# A nanobody against a BolA-like protein from Paramecium

A proline marks the middle of this site on the BolA-like protein from Paramecium. It lies in a short loop between a helix and a strand, where its ring offers a small nonpolar surface among polar neighbors.

Target sequence: MNQIKYSFCKVRNLLLQKLTQDFTPEHLSIINESNLHSVPKGSETHFKITIVSNEFENKSHILRHRSIYQSIDNLKNDYKIHAIQITAKTSNEWQKSTEVNPTPSCRGGSKVKSS

Starting nanobody: EVQLVESGGGVVQPGGSLRLSCAASGSTSTPNTMAWYRQAPGKQRELVALIFLDGTTDSADSVKGRFTISRVNAKDTVYLQMNSLRPEDTALYYCYMAFRRSGINLQYWGQGTLVTVSS

Predicted starting complex, target first:
């Protein structure tokens, strides 16, 4: 507890700020999961994001994920974020189910896909 | 028309405490999100803490354990309890509220309340 008094979570805070302003979410959770992977202590390379916003109404899950990546693309590149697990729901979907996508097992890097 | 009115800013010595408050007037619905941002001279505005409609909170890591955000929905009011204040907390603090109305998110900002932490 006392050993974490410095700004090890700068990237998480920037993500929180950016997604809050771009999507005006009803719910937003950003968890740094880097400690579950073989990376240096204090790393900010793996995140689990749950975001609930009416900006996702009438958008497929692919389009929701694309809009989120477009919002944070500069942060992802500038800070070398390795993996992001996203659960993106509308307010109505969140009211019906608060399940989030599970974190996949970490074994090597994700494949990069062009879309 | 929604207007946000902040209060509670002031001058305090390091280690001191302040409680900021912000109330919405003219609102007909409960805000989805309430938050506090701050802007120090020469710096960009940054998120300090936020609280969602379901009561969950999050905050900048630099203020965790020192600042606590809370809300009173019946009054459309958000509070920031600021403890163990440091000189780097000196900033203009802005209230932010987002409302969902007819499928549209409406965002409002207060005028700011100044917090100065100096010996």
């Amino acid at each position: 507890m006392n050993q974490i008094k410095y700004s090890f979570c700068k990237v998480r805070n920037l993500l929180l700020q950016k997604l809050t302003q771009d999507f005006t979410p009803e719910h937003l959770s950003i968890i740094n999961e880097s400690n579950l992977h073989s990376v240096p202590k204090g790393s900010e390379t793996h995140f689990k994001i749950t975001i609930v916003s009416n900006e996702f109404e009438n958008k497929s899950h692919i389009l929701r994920h694309r809009s989120i990546y477009q919002s944070i693309d500069n942060l992802k590149n500038d800070y070398k974020i390795h993996a992001i697990q996203i659960t993106a729901k509308t307010s109505n979907e969140w009211q019906k189910s608060t399940e989030v996508n599970p974190t996949p097992s970490c074994r090597g890097g994700s494949k990069v896909k062009s879309s | 028309e929604v207007q946000l009115v902040e209060s509670g800013g002031g001058v305090v010595q390091p280690g001191g405490s302040l409680r900021l408050s912000c109330a919405a007037s003219g609102s007909t619905s409960t805000p989805n999100t309430m938050a506090w941002y701050r802007q120090a001279p020469g710096k960009q505005r940054e998120l300090v803490a936020l609280i969602f409609l379901d009561g969950t909170t999050d905050s900048a890591d630099s203020v965790k354990g020192r600042f606590t955000i809370s809300r009173v929905n019946a009054k459309d009011t958000v509070y920031l309890q600021m403890n163990s204040l440091r000189p780097e907390d000196t900033a203009l603090y802005y209230c932010y509220m987002a409302f969902r109305r007819s499928g549209i998110n409406l965002q409002y900002w207060g005028q700011g309340t100044l917090v100065t932490v100096s010996s």

Numbering runs sequentially along each chain and follows no antibody scheme. Every structure here is computed, and every gain, loss or tie is an estimate rather than a measurement.

The proline is target P25. Before it come helical residues, including R12, L16, T20 and Q21, and then T24 in the loop. After it comes the strand E26, H27 and L28, with N54 and E55 nearby. Each mutant is built on the best design so far, called the reference, and compared with it. Substitutions are always in the nanobody.

## The helix face and the strand beside it

The mutant carrying D58V in CDR2 and Q107Y in CDR3 ranks lower than the reference. Binder D58 forms a salt bridge with target R12 and lies against L16, while binder Q107 rests on target T24. Valine cannot keep the charge pairing and tyrosine needs more room, but with no reliable model of the complex, neither can be singled out.

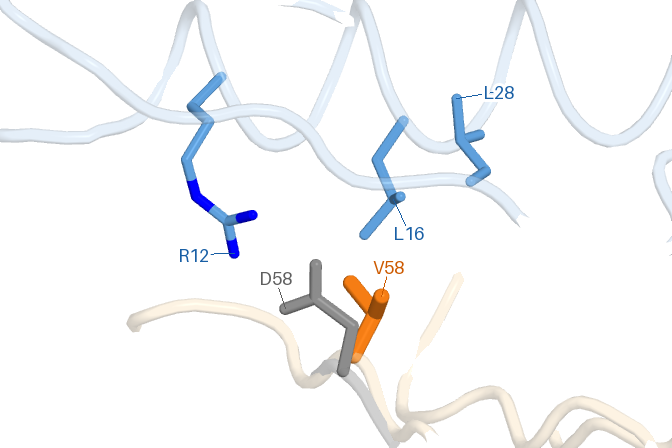
D58V near target R12, L16 and L28, with the mutant laid onto the earlier pose, the old side chain gray, the new one orange and target residues blue. Throughout, dashed lines are the polar contacts of just the one model drawn; a bond that most other predictions lack is treated as absent in the text.

F52I, in CDR2, also ranks lower. The binder's phenylalanine lies along target E26, H27 and L28, and the isoleucine version has no dependable placement. Both side chains are hydrophobic, so the flat ring's shape and reach probably matter.

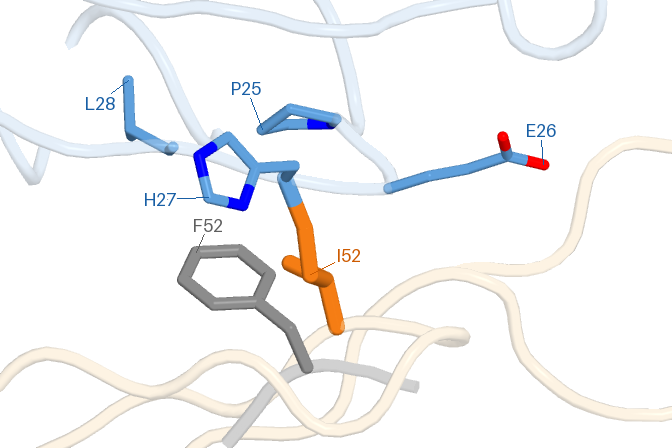
F52I beside target P25, E26, H27 and L28.

Combining L53E in CDR2 with N105F in CDR3 lowers the ranking. Binder L53 only grazes target E26, whereas binder N105 hydrogen-bonds to target N54 and the backbone of T24. The mutant's pose is uncertain. Glutamate could repel E26, and phenylalanine cannot make those hydrogen bonds, so either substitution may be responsible.

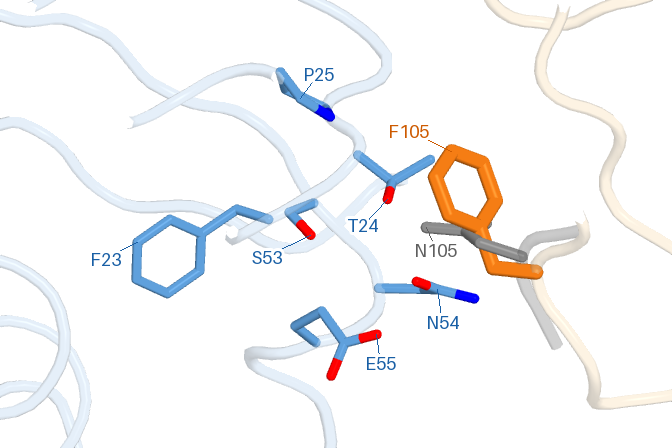
N105F laid onto the earlier pose, near target T24, N54 and E55.

D58S ranks about level with the reference. Serine gives up the salt bridge to target R12 but still touches L16, and binder L50 gains contact with target T20. The charge pair therefore seems dispensable here, perhaps because the new packing compensates. D58 stays.

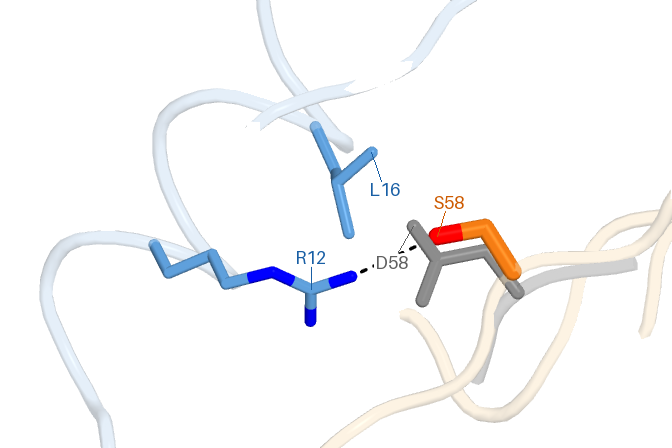
D58S with target R12 and L16.

With L50W and D58Q, both in CDR2, the design ranks lower. The original side chains both rest on target L16, and the mutant cannot be placed with confidence. Since serine is tolerated at 58, crowding by the larger replacements is a likelier explanation than lost charge alone.

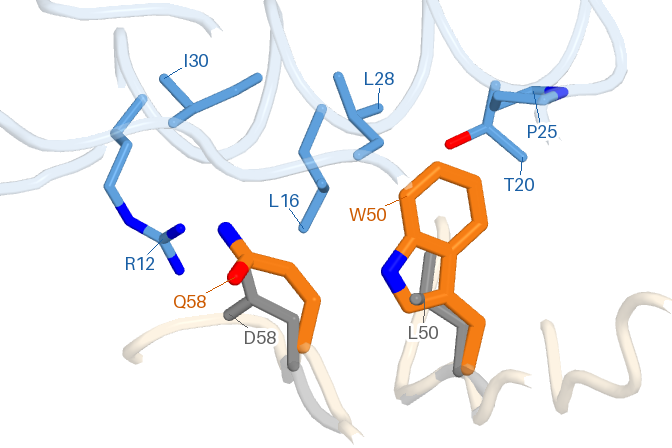
L50W and D58Q laid onto the earlier pose, near target R12, L16, T20 and L28.

S59G, in CDR2, leaves the ranking essentially unchanged. The serine brushes target R12 and N13, and glycine does the same while also brushing L16. This peripheral side chain appears to contribute little, and the reference keeps S59.

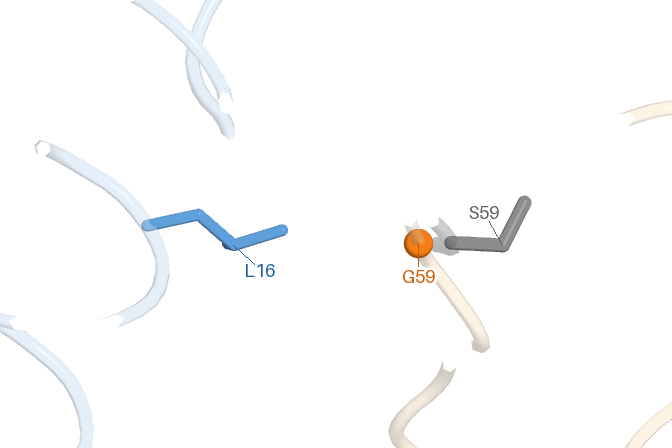
S59G near target L16.

## Around the proline loop

T33R, in CDR1, ranks lower. The binder's threonine hydrogen-bonds to the backbone of target P25, but the arginine mutant yields no trustworthy pose. A long, charged side chain is probably hard to accommodate so close to the loop.

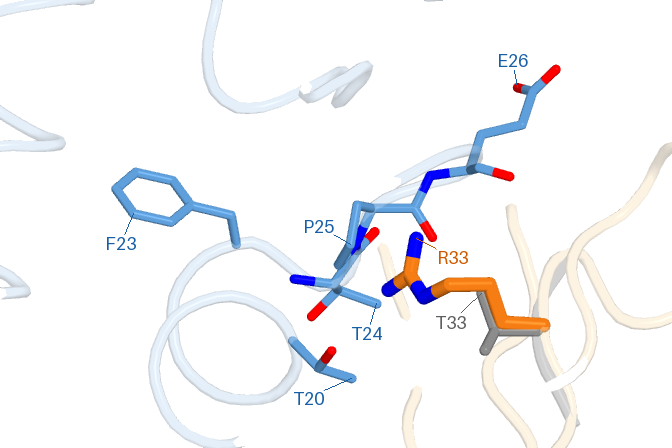
T33R laid onto the earlier pose, beside target T20, T24 and P25.

The CDR2 pair F52D and T56Y falls below the reference. Binder F52 covers the target strand from E26 to L28, while binder T56 only skims H27. No clear pose emerges. Replacing the ring with a negative charge near E26 is a plausible cause, though the bulky tyrosine may contribute.

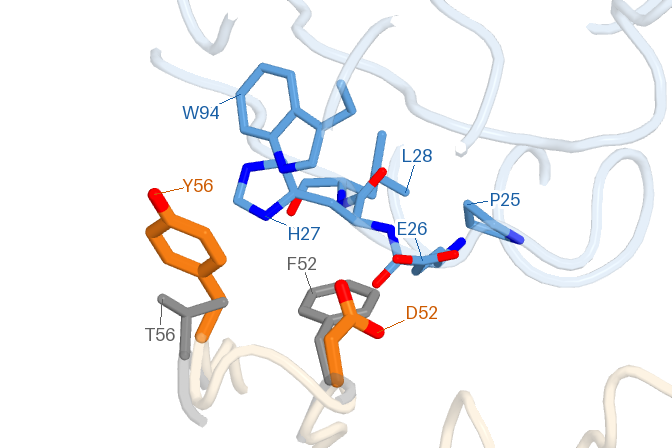
F52D and T56Y laid onto the earlier pose, near target E26, H27, L28 and W94.

Together, F99Y and Q107H in CDR3 rank higher, and this mutant becomes the reference. Binder F99 has no persistent target contact, and the tyrosine only just reaches target T24. At 107, glutamine's contact with T24 gives way to a histidine that lies against target Q21 and hydrogen-bonds to its backbone, as a ring with polar nitrogens can.

CDR2 gains contacts too: binder L53 makes a backbone-to-backbone hydrogen bond with target E26, binder D54 settles against target H27, and binder T56 hydrogen-bonds to that same histidine. This suggests a better seating of the whole nanobody, although the credit cannot be divided between the substitutions.

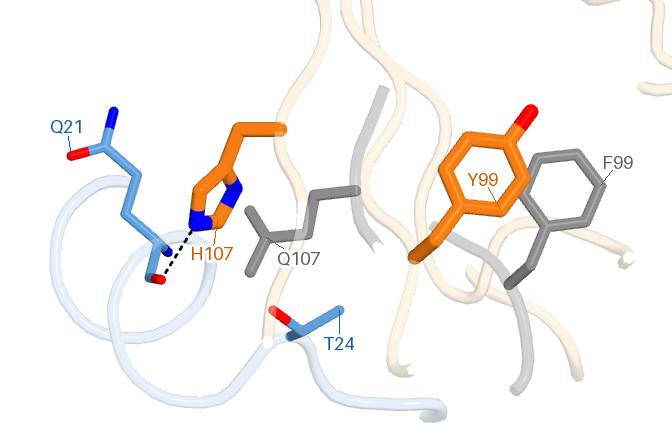
Q107H and F99Y with target Q21 and T24.

## The strand edge and its polar neighbors

T56L with D58N ranks far lower than the new reference. Binder T56 now both touches and hydrogen-bonds to target H27, and binder D58 still pairs with target R12. The mutant has no reliable pose. Leucine cannot supply the hydrogen bond and asparagine lacks the charge; the earlier tolerance of D58S points tentatively toward position 56.

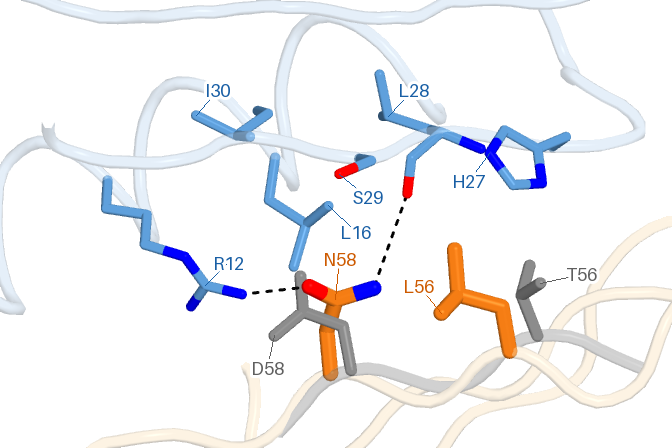
D58N and T56L near target R12, L16, H27 and L28.

For L53W plus R100P, the ranking drops sharply. In the reference, binder L53 rests on target E26 and bonds to its backbone, while R100 in CDR3 forms a salt bridge with target E55. The mutant's placement is unresolved. Tryptophan might disturb the backbone pairing, while proline removes the charge and may reshape CDR3.

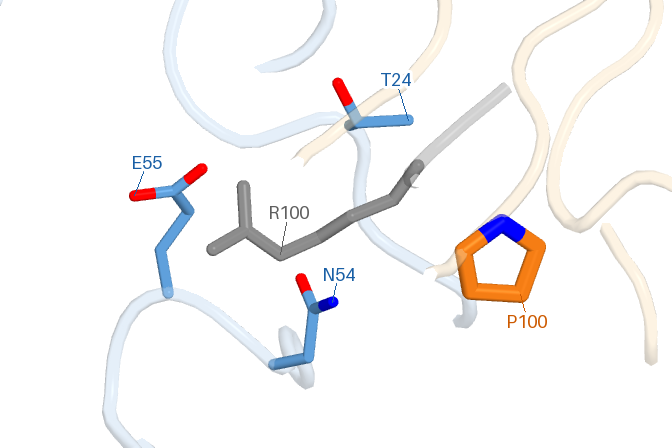
R100P near target T24, N54 and E55.

F52L, joined by A98V in CDR3, ranks far lower too. Binder F52 by now spans target P25 through L28, whereas binder A98 makes only glancing contact with target T24. There is no convincing model of this complex. The result agrees with F52I in suggesting a need for the ring, but the added bulk at 98 could also matter.

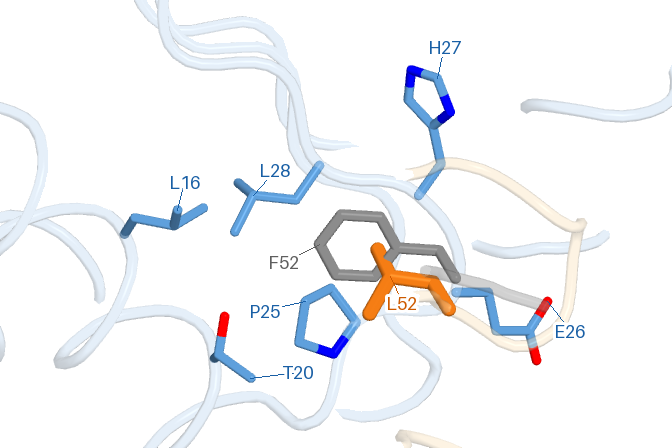
F52L beside target L16, P25, E26, H27 and L28.

On its own, T56R ranks far below the reference. Threonine holds a hydroxyl close to target H27, and the arginine mutant finds no dependable pose. Arginine can also donate hydrogen bonds, so the likely problem is its length or charge in a spot suited to a short polar group.

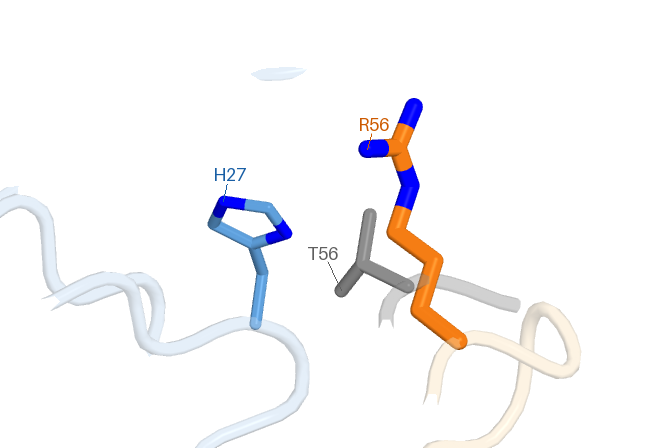
T56R next to target H27.

## The loop and the adjoining acidic patch

N32K in CDR1 with S59D ranks lower. Binder N32 hydrogen-bonds to the backbone of target T24, while lysine keeps only the packing. Aspartate at 59 loses the serine's faint touch on target R12. Binder L47 also loses contact with target L16 and Q17, and binder L50 with L16. The nanobody seems to ease away from the helix, though either substitution could cause that.

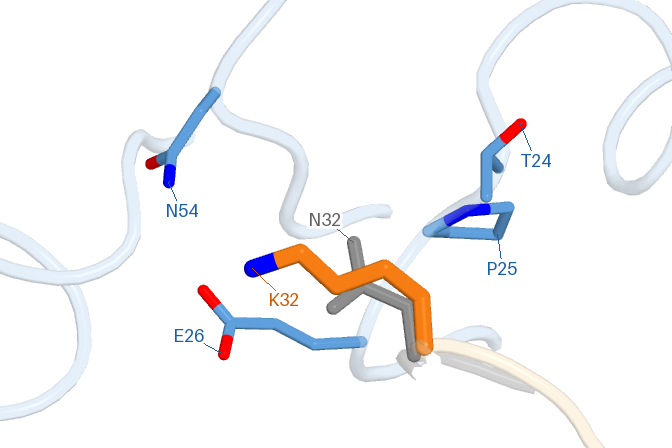
N32K near target T24, P25, E26 and N54.

T33V ranks far higher and becomes the reference. The threonine touches target T20 and hydrogen-bonds to the backbone of P25. Valine, nearly the same shape with a methyl in place of the hydroxyl, gives up that bond and nestles against target T20, T24 and P25. Threonine methyl groups and a proline ring can form a nonpolar patch, which plausibly suits valine better. The result with arginine fits the same preference for a compact, nonpolar residue.

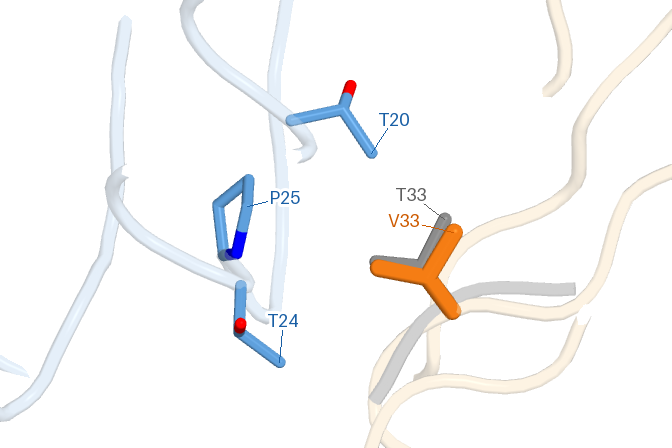
T33V against target T20, T24 and P25.

The mutant with T56A and R100Y ranks lower. Alanine loses the hydrogen bond to target H27 and scarcely reaches it. Tyrosine keeps arginine's contact with target N54 and E55 and adds T24, but cannot form the salt bridge to E55. The extra packing does not appear to repay the polar losses, whose separate costs are unknown.

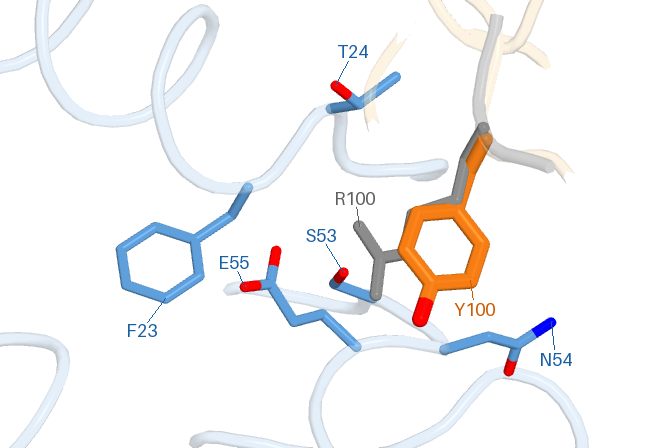
R100Y near target T24, N54 and E55.

R100I alone also lowers the ranking. Isoleucine touches target T24 but loses N54 and E55, salt bridge included, and binder N105 no longer rests on T24. Together with the proline and tyrosine mutants, this suggests that position 100 benefits from a long, positive side chain that reaches the glutamate.

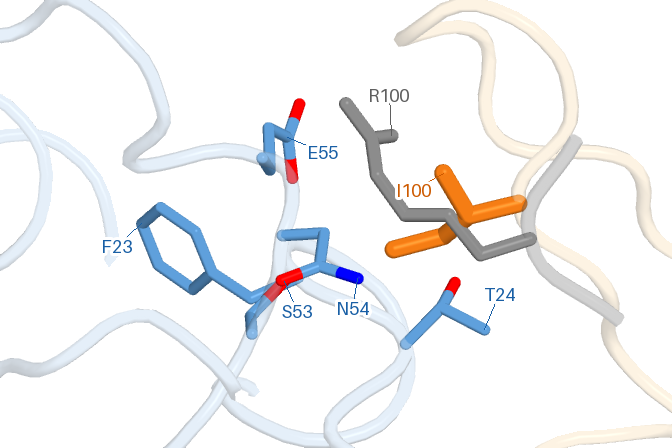
R100I near target T24, N54 and E55.

## CDR2 against the strand backbone

D54S in CDR2 with S102G in CDR3 ranks higher, and both are carried forward. Serine keeps the aspartate's backbone pairing with target E26, as well as its hydrogen bond and packing with H27, and adds a further hydrogen bond to the E26 backbone. It also removes a negative charge near that glutamate.

Neither residue at binder position 102 makes steady target contact, and binder L47 loses its backbone hydrogen bond to target Q17. The contacts make S54 the likelier contributor, but an effect of glycine on CDR3's shape cannot be excluded.

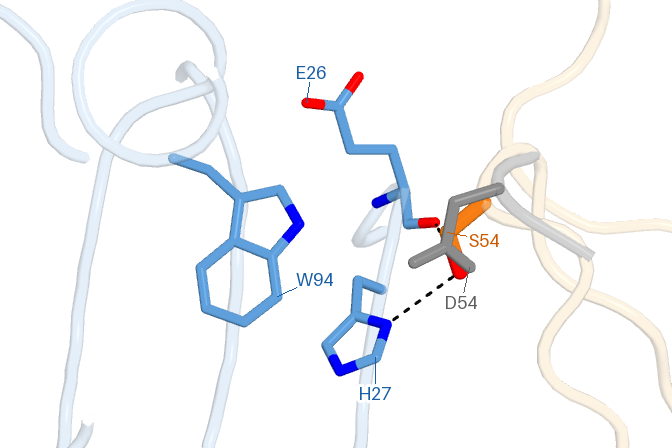
D54S with target E26, H27 and W94.

## What this target wants from a binder

The best design overall carries T33V, D54S, F99Y, S102G and Q107H. It ranks far higher than the starting nanobody and its interface is confidently predicted, although whether it really binds is unknown.

Final nanobody: EVQLVESGGGVVQPGGSLRLSCAASGSTSTPNVMAWYRQAPGKQRELVALIFLSGTTDSADSVKGRFTISRVNAKDTVYLQMNSLRPEDTALYYCYMAYRRGGINLHYWGQGTLVTVSS

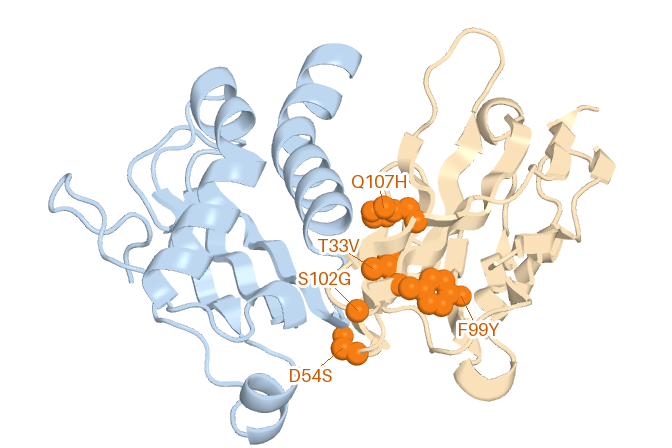
The whole final complex, with the target pale blue, the binder pale orange and side chains that differ from the start as orange spheres.

At the center, the predictions favor close nonpolar packing: a compact valine at binder position 33 against target T20, T24 and P25, and phenylalanine at 52 across target L16 and P25 through L28. Binder L47 and L50 cover the helix at target Q17 and L16.

Around that center, they favor well-placed polar groups. The backbones of binder 53 and 54 pair with target E26, while short hydroxyl side chains at 54 and 56 meet target H27. Binder N32 and N105 hydrogen-bond to the target around T24, binder H107 meets target Q21, and binder R100 supplies a positive charge for target E55. Support for S54, H107 and the two asparagines comes only from paired substitutions and modelled contacts. Binder 58 accepts serine as well as aspartate, and 59 accepts glycine, at least in the starting design.

The predictions argue against arginine at binder 33 or 56, an aliphatic replacement for F52, and losing the long, positive side chain at 100. Less directly, they discourage added bulk at 50, 53 and 56, where the residues already in place seem to fit the target closely.